Target, a bacterial acylphosphatase: MTVRWLVRGRVQGVGFRYFVIRRAQAVGLAGWARNLPDGGVEVVARGTDDQLAALENALRVGPPRAEVTGVERQEVPDDPTLPKSFDIR

Starting binder, a nanobody numbered sequentially along its chain: EVQLVESGGGLVQPGGSLRLSCAASGGTLSNYAVGWFRQAPGKEREFVAAIDLGDGSTAYADSVKGRFTISADNSKNTAYLQMNSLKPEDTAVYYCAKDNPNYDDDWGQGTLVTVSS

The site combines the target's G13–G15 loop, the following helix bearing R17, Y18, I21, R22 and Q25, and nearby N35, R65 and I88. The nanobody starts with its CDR3 loop against the glycine-rich stretch, and CDR2 and framework residues along the helix. All structures and binding outcomes here come from prediction, not measurement.

## Design 1

The replacements A33V in CDR1 and N100S and N102S in CDR3 are together predicted to be beneficial. V33 keeps alanine's contact with target Y18 and offers the ring more nonpolar surface. The serines give up backbone hydrogen bonds to target G13 and N35, while binder F47 gains packing on Y18. No single replacement can be credited, but the combination becomes the parent sequence.

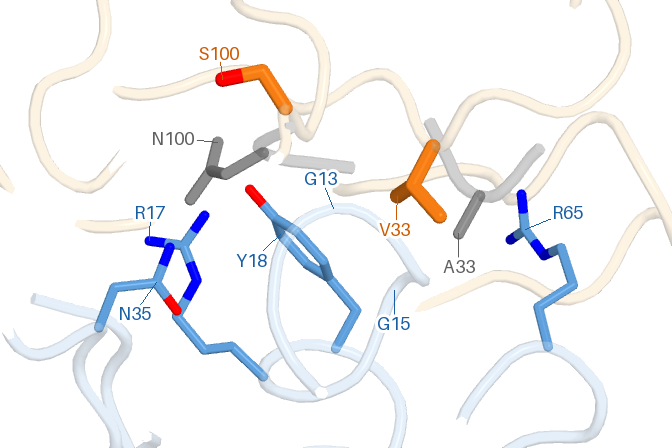
N100S and A33V near target G13, Y18 and N35, with old side chains gray, new ones orange and target residues blue. Dashes in these pictures mark polar contacts in a single prediction; the text goes by what most predictions agree on, which may be fewer bonds.

## Design 2

With N31R in CDR1 and D99A and Y103S in CDR3, the modelled interaction gets much weaker. No reliable pose emerges. In the parent, N31's backbone bonds to target R65, and Y103 rests on target N35, L36 and P37. Binder D99 hydrogen-bonds to the target backbone at V14 and G15 and forms a salt bridge with R17. Alanine can do neither, a plausible cause of the decline.

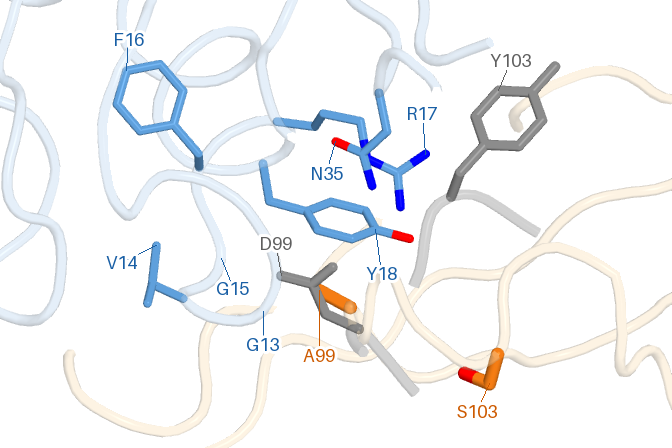
D99A and Y103S near target V14, G15, R17 and N35.

## Design 3

D99E, S100I and S102L, all in CDR3, are computed to be strongly unfavorable. The binder has no dependable placement. Glutamate keeps the charge but may reach too far for the target's loop backbone. Alternatively, bulky hydrophobic groups may fit poorly where the serines only graze the target.

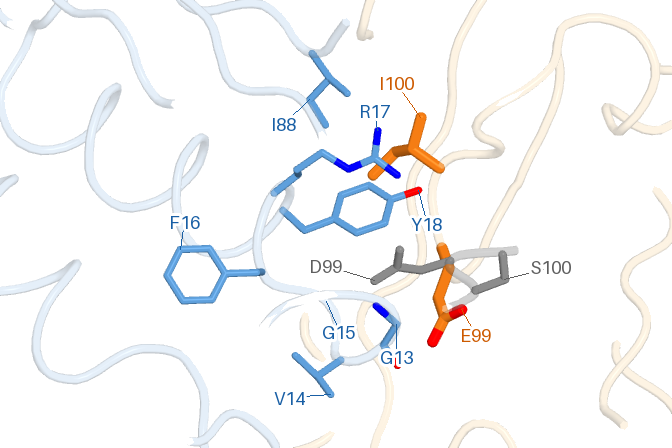
D99E and S100I beside the target's G13–Y18 stretch.

## Design 4

Pairing S57W in CDR2 with D99W is predicted to be highly deleterious. The pose is uncertain. S57 loses the hydroxyl that bonds to target R22, and D99's compact carboxylate gives way to a large neutral ring, probably a poor match for backbone NH groups.

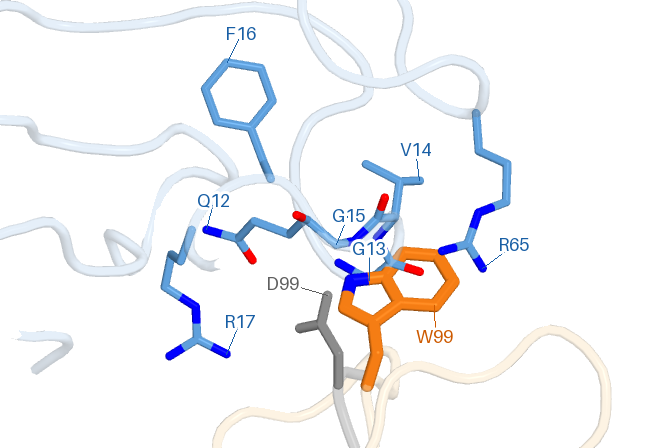
D99W laid onto the earlier pose, near target G13, G15 and R17.

## Design 5

V33D, S100F and Y103R make the modelled interaction far weaker. The binder shifts: D33 stays on target Y18 and pairs with R22, while F100 lies against target R17, Y18 and I88. R103 has no stable partner, and framework F37 leaves target I88. The new contacts apparently fail to compensate for the original arrangement.

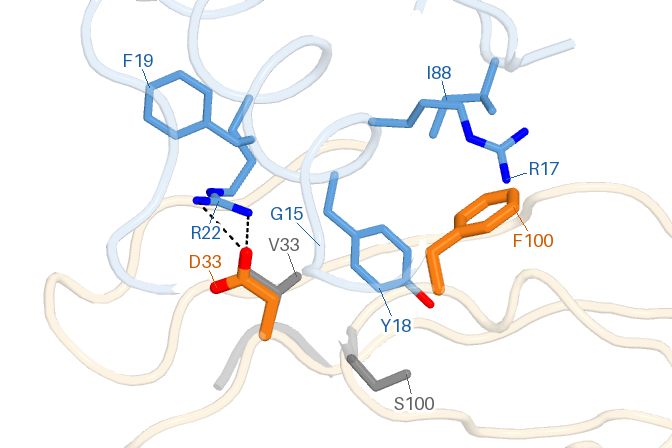
S100F and V33D near target R17, Y18, R22 and I88, with the old binder laid onto the new pose.

## Design 6

The set V33Y, S57Y and P101Q, one in each CDR, is computed to be unfavorable. In a shifted pose, Y33 still meets target Y18, Y57 lies on R22 and bonds to Q25, and Q101's backbone bonds to target N35, where proline only brushed the loop. Binder N31 loses target R65, and F47 loses Y18 and D87. The larger rings may be displacing the binder.

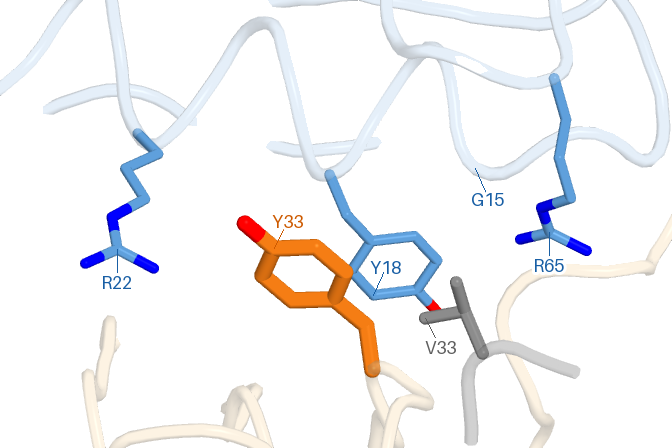
V33Y among target G15, Y18, R22 and R65.

## Design 7

Y32Q in CDR1, combined with S100F and Y103R, is predicted to be markedly deleterious. Position 32 loses its faint contact with target R65. F100 again settles on target R17, Y18 and I88 in an altered pose, while R103 merely skims target R89. The resemblance to design 5 suggests the shared pair is responsible, without separating the two.

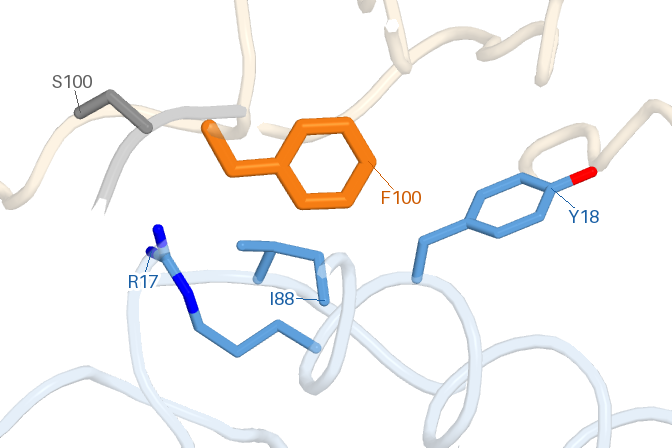
S100F near target R17, Y18 and I88, with the old binder laid onto the new pose.

## Design 8

Under D99F and Y103N, the modelled interaction weakens sharply. There is no trustworthy pose to inspect. Phenylalanine cannot reproduce D99's hydrogen bonds or salt bridge, and asparagine removes the ring that covers target N35–P37.

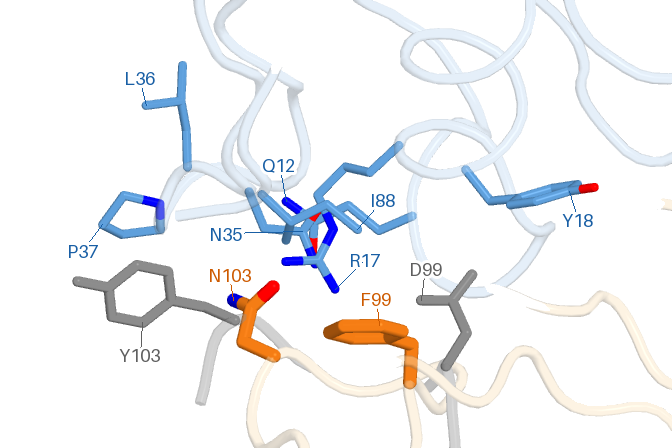
D99F and Y103N with target R17, Y18, N35 and P37.

## Design 9

V33D with P101N is computed to be very unfavorable. D33 remains against target Y18, N101 holds no lasting contact, and binder F47 loses Y18, while binder D52 trades target R65 for R22. Placing a charge against the aromatic ring may be costly, though removing proline could also loosen CDR3.

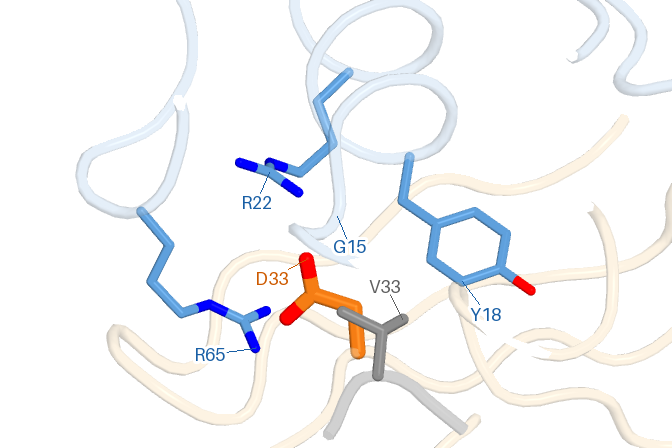
V33D near target G15, Y18 and R22.

## Design 10

The replacements S57G, D99Y and Y103F are predicted to be severely deleterious. The binder's position is unresolved. Positions 57 and 103 each shed a hydroxyl, but the likelier problem is again the loss of the carboxylate facing the target's G13–R17 stretch.

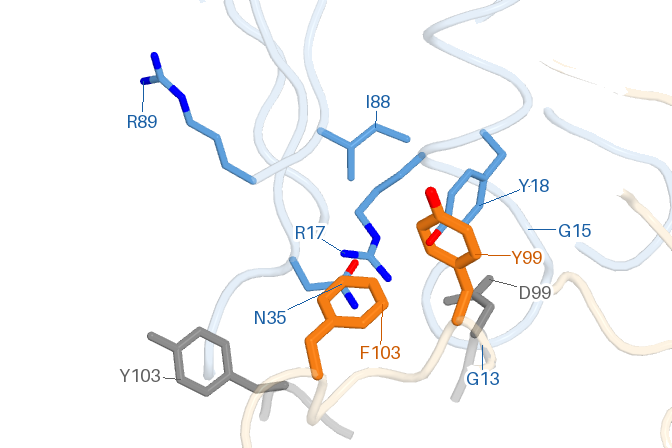
D99Y and Y103F laid onto the earlier pose, near target G15, R17 and N35.

## Design 11

With S102Q and Y103L in CDR3, the modelled interaction gets weaker. Q102, like serine, only brushes target Q12 and N35. L103 keeps target N35 and L36 but no longer reaches P37. These small contact changes do not clearly explain the result.

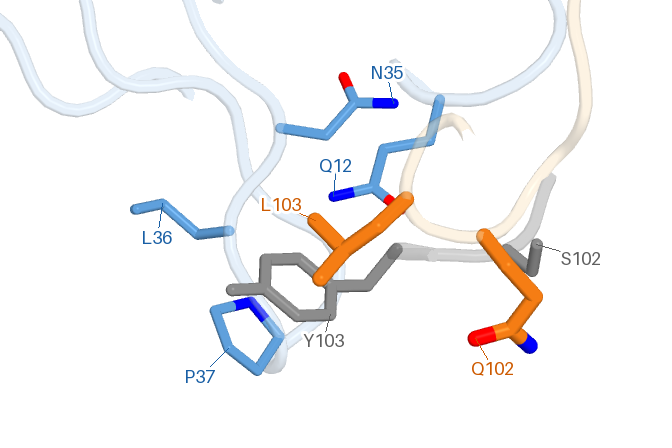
Y103L and S102Q near target Q12, N35, L36 and P37.

## Design 12

S57T and Y103G together are computed to be favorable. T57 gives up the hydrogen bond to target R22. G103 trades ring packing for a backbone hydrogen bond to target N35, and binder D99 gains a bond to the backbone of target G13. Glycine may let CDR3 seat more closely, and the tyrosine's packing appears dispensable. This is the new parent sequence.

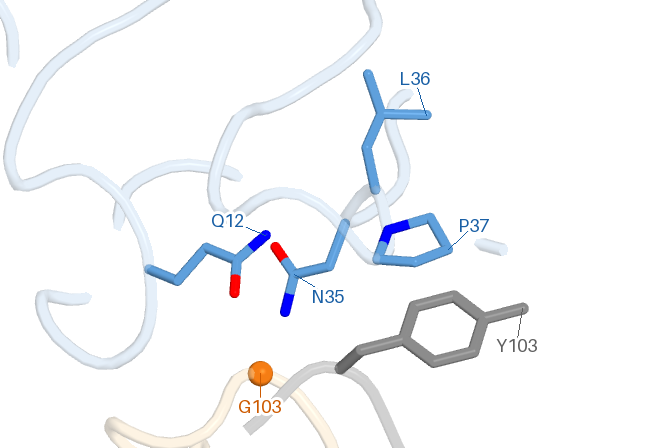
Y103G beside target N35, L36 and P37.

## Design 13

Y32D, V33D and G103Y are predicted to be strongly deleterious. D32 gains a salt bridge to target R65, but binder D52 loses its own. D33 keeps target Y18 without valine's contact to G15, and the restored tyrosine finds no steady partner. Binder D99's bond to target G13 and D105's salt bridge to R17 also vanish. An aspartate at 33 is again a suspect.

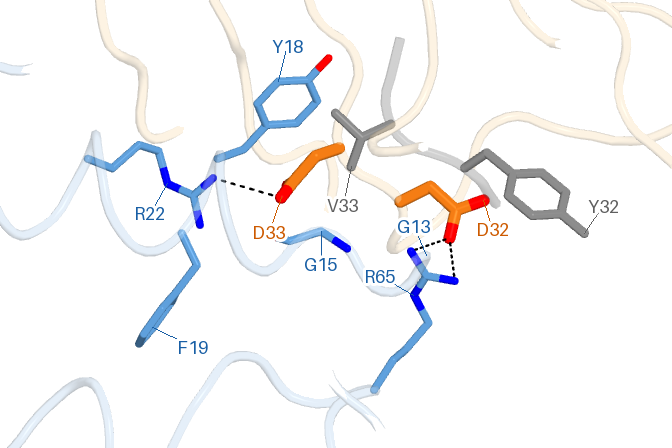
V33D and Y32D near target G15, Y18 and R65.

## Design 14

A59I in CDR2, with D99N and S102Y, leaves the modelled interaction much weaker. I59 extends alanine's packing from target R22 to Y18 and I21, while Y102 makes no consistent contact. N99 still bonds to target G13 but loses G15, Y18 and the R17 salt bridge. Since asparagine is nearly aspartate's shape, the charge itself probably matters.

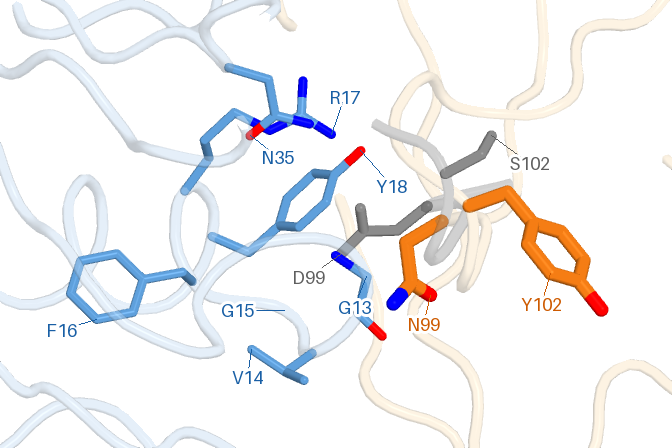
D99N and S102Y near target G13, G15, R17 and N35.

## Design 15

D99Q and G103D are computed to be highly unfavorable. No convincing pose is found. Glutamine is both longer than D99 and uncharged, and aspartate may restrict the backbone through which G103 bonds to target N35.

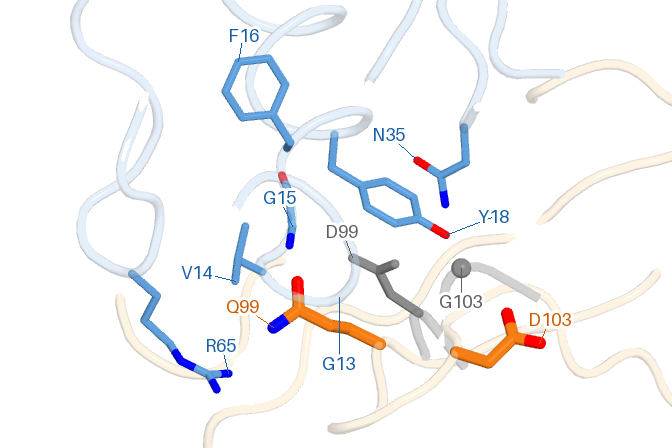
D99Q and G103D near target G13, G15 and N35.

## Design 16

The combination of T57R, S100G and D105N is predicted to be beneficial. The pose shifts, and R57 packs on target P64, whereas threonine grazed R22. G100 lightly touches target G13. N105, in CDR3, loses the salt bridge to target R17, but neighboring binder D104 forms one. Binder V33 gains target V14, F37 gains I21 and E44 gains P83, while F47 leaves Y18, D87 and I88. The benefit may come from this overall repositioning, and all three replacements are kept.

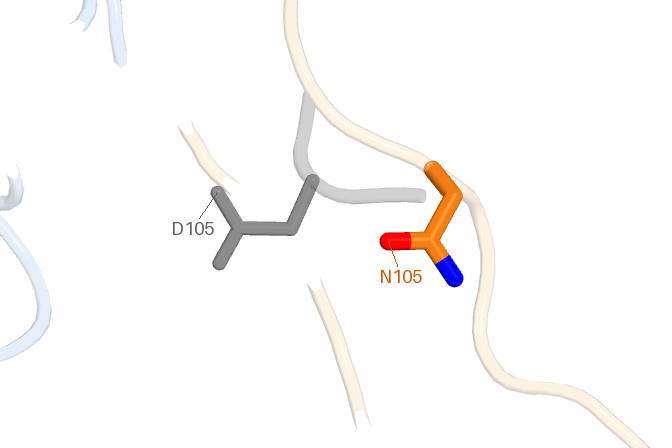
D105N, with the old binder laid onto the new pose and no target residue close enough to draw.

## What the target favors

Design 16 is the best overall, with a confidently modelled interface and a far better predicted outcome than the start. It carries A33V, S57R, N100G, N102S, Y103G and D105N.

Final sequence: EVQLVESGGGLVQPGGSLRLSCAASGGTLSNYVVGWFRQAPGKEREFVAAIDLGDGRTAYADSVKGRFTISADNSKNTAYLQMNSLKPEDTAVYYCAKDGPSGDNDWGQGTLVTVSS

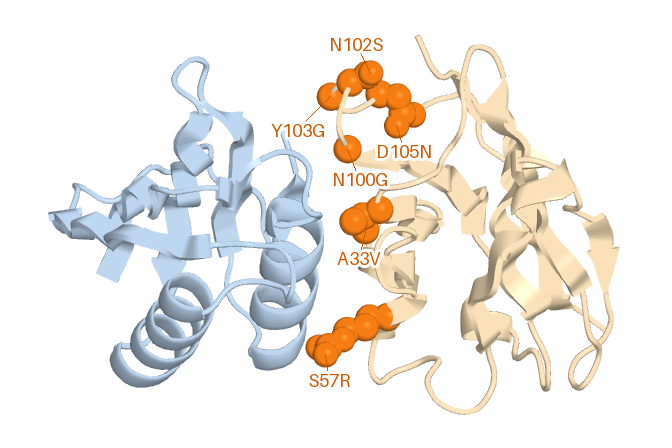
The final complex, with the target pale blue, the binder pale orange and side chains that differ from the start as orange spheres.

The predictions most consistently favor aspartate at binder position 99, a short anion that bonds to the target's glycine-rich loop and pairs with R17. Every design replacing it fares far worse, although each carries other replacements too.

Along the target helix, they favor nonpolar surfaces: binder V33 on Y18, F37 on Y18, I21 and I88, and F47 on I21 and R22. Around this core, binder D52, D104 and R45 pair with target R65, R17 and D87, respectively, and binder E44 bonds to the target backbone at K84 and S85. Of these binder positions, only 33 is varied, so the others are supported by contacts alone.

Small residues are favored at binder positions 100, 102 and 103, while 57 accommodates serine, threonine or arginine. The predictions argue against an acid at 33, bulky hydrophobic groups at 100, and adding contacts at the expense of the D99 anchor.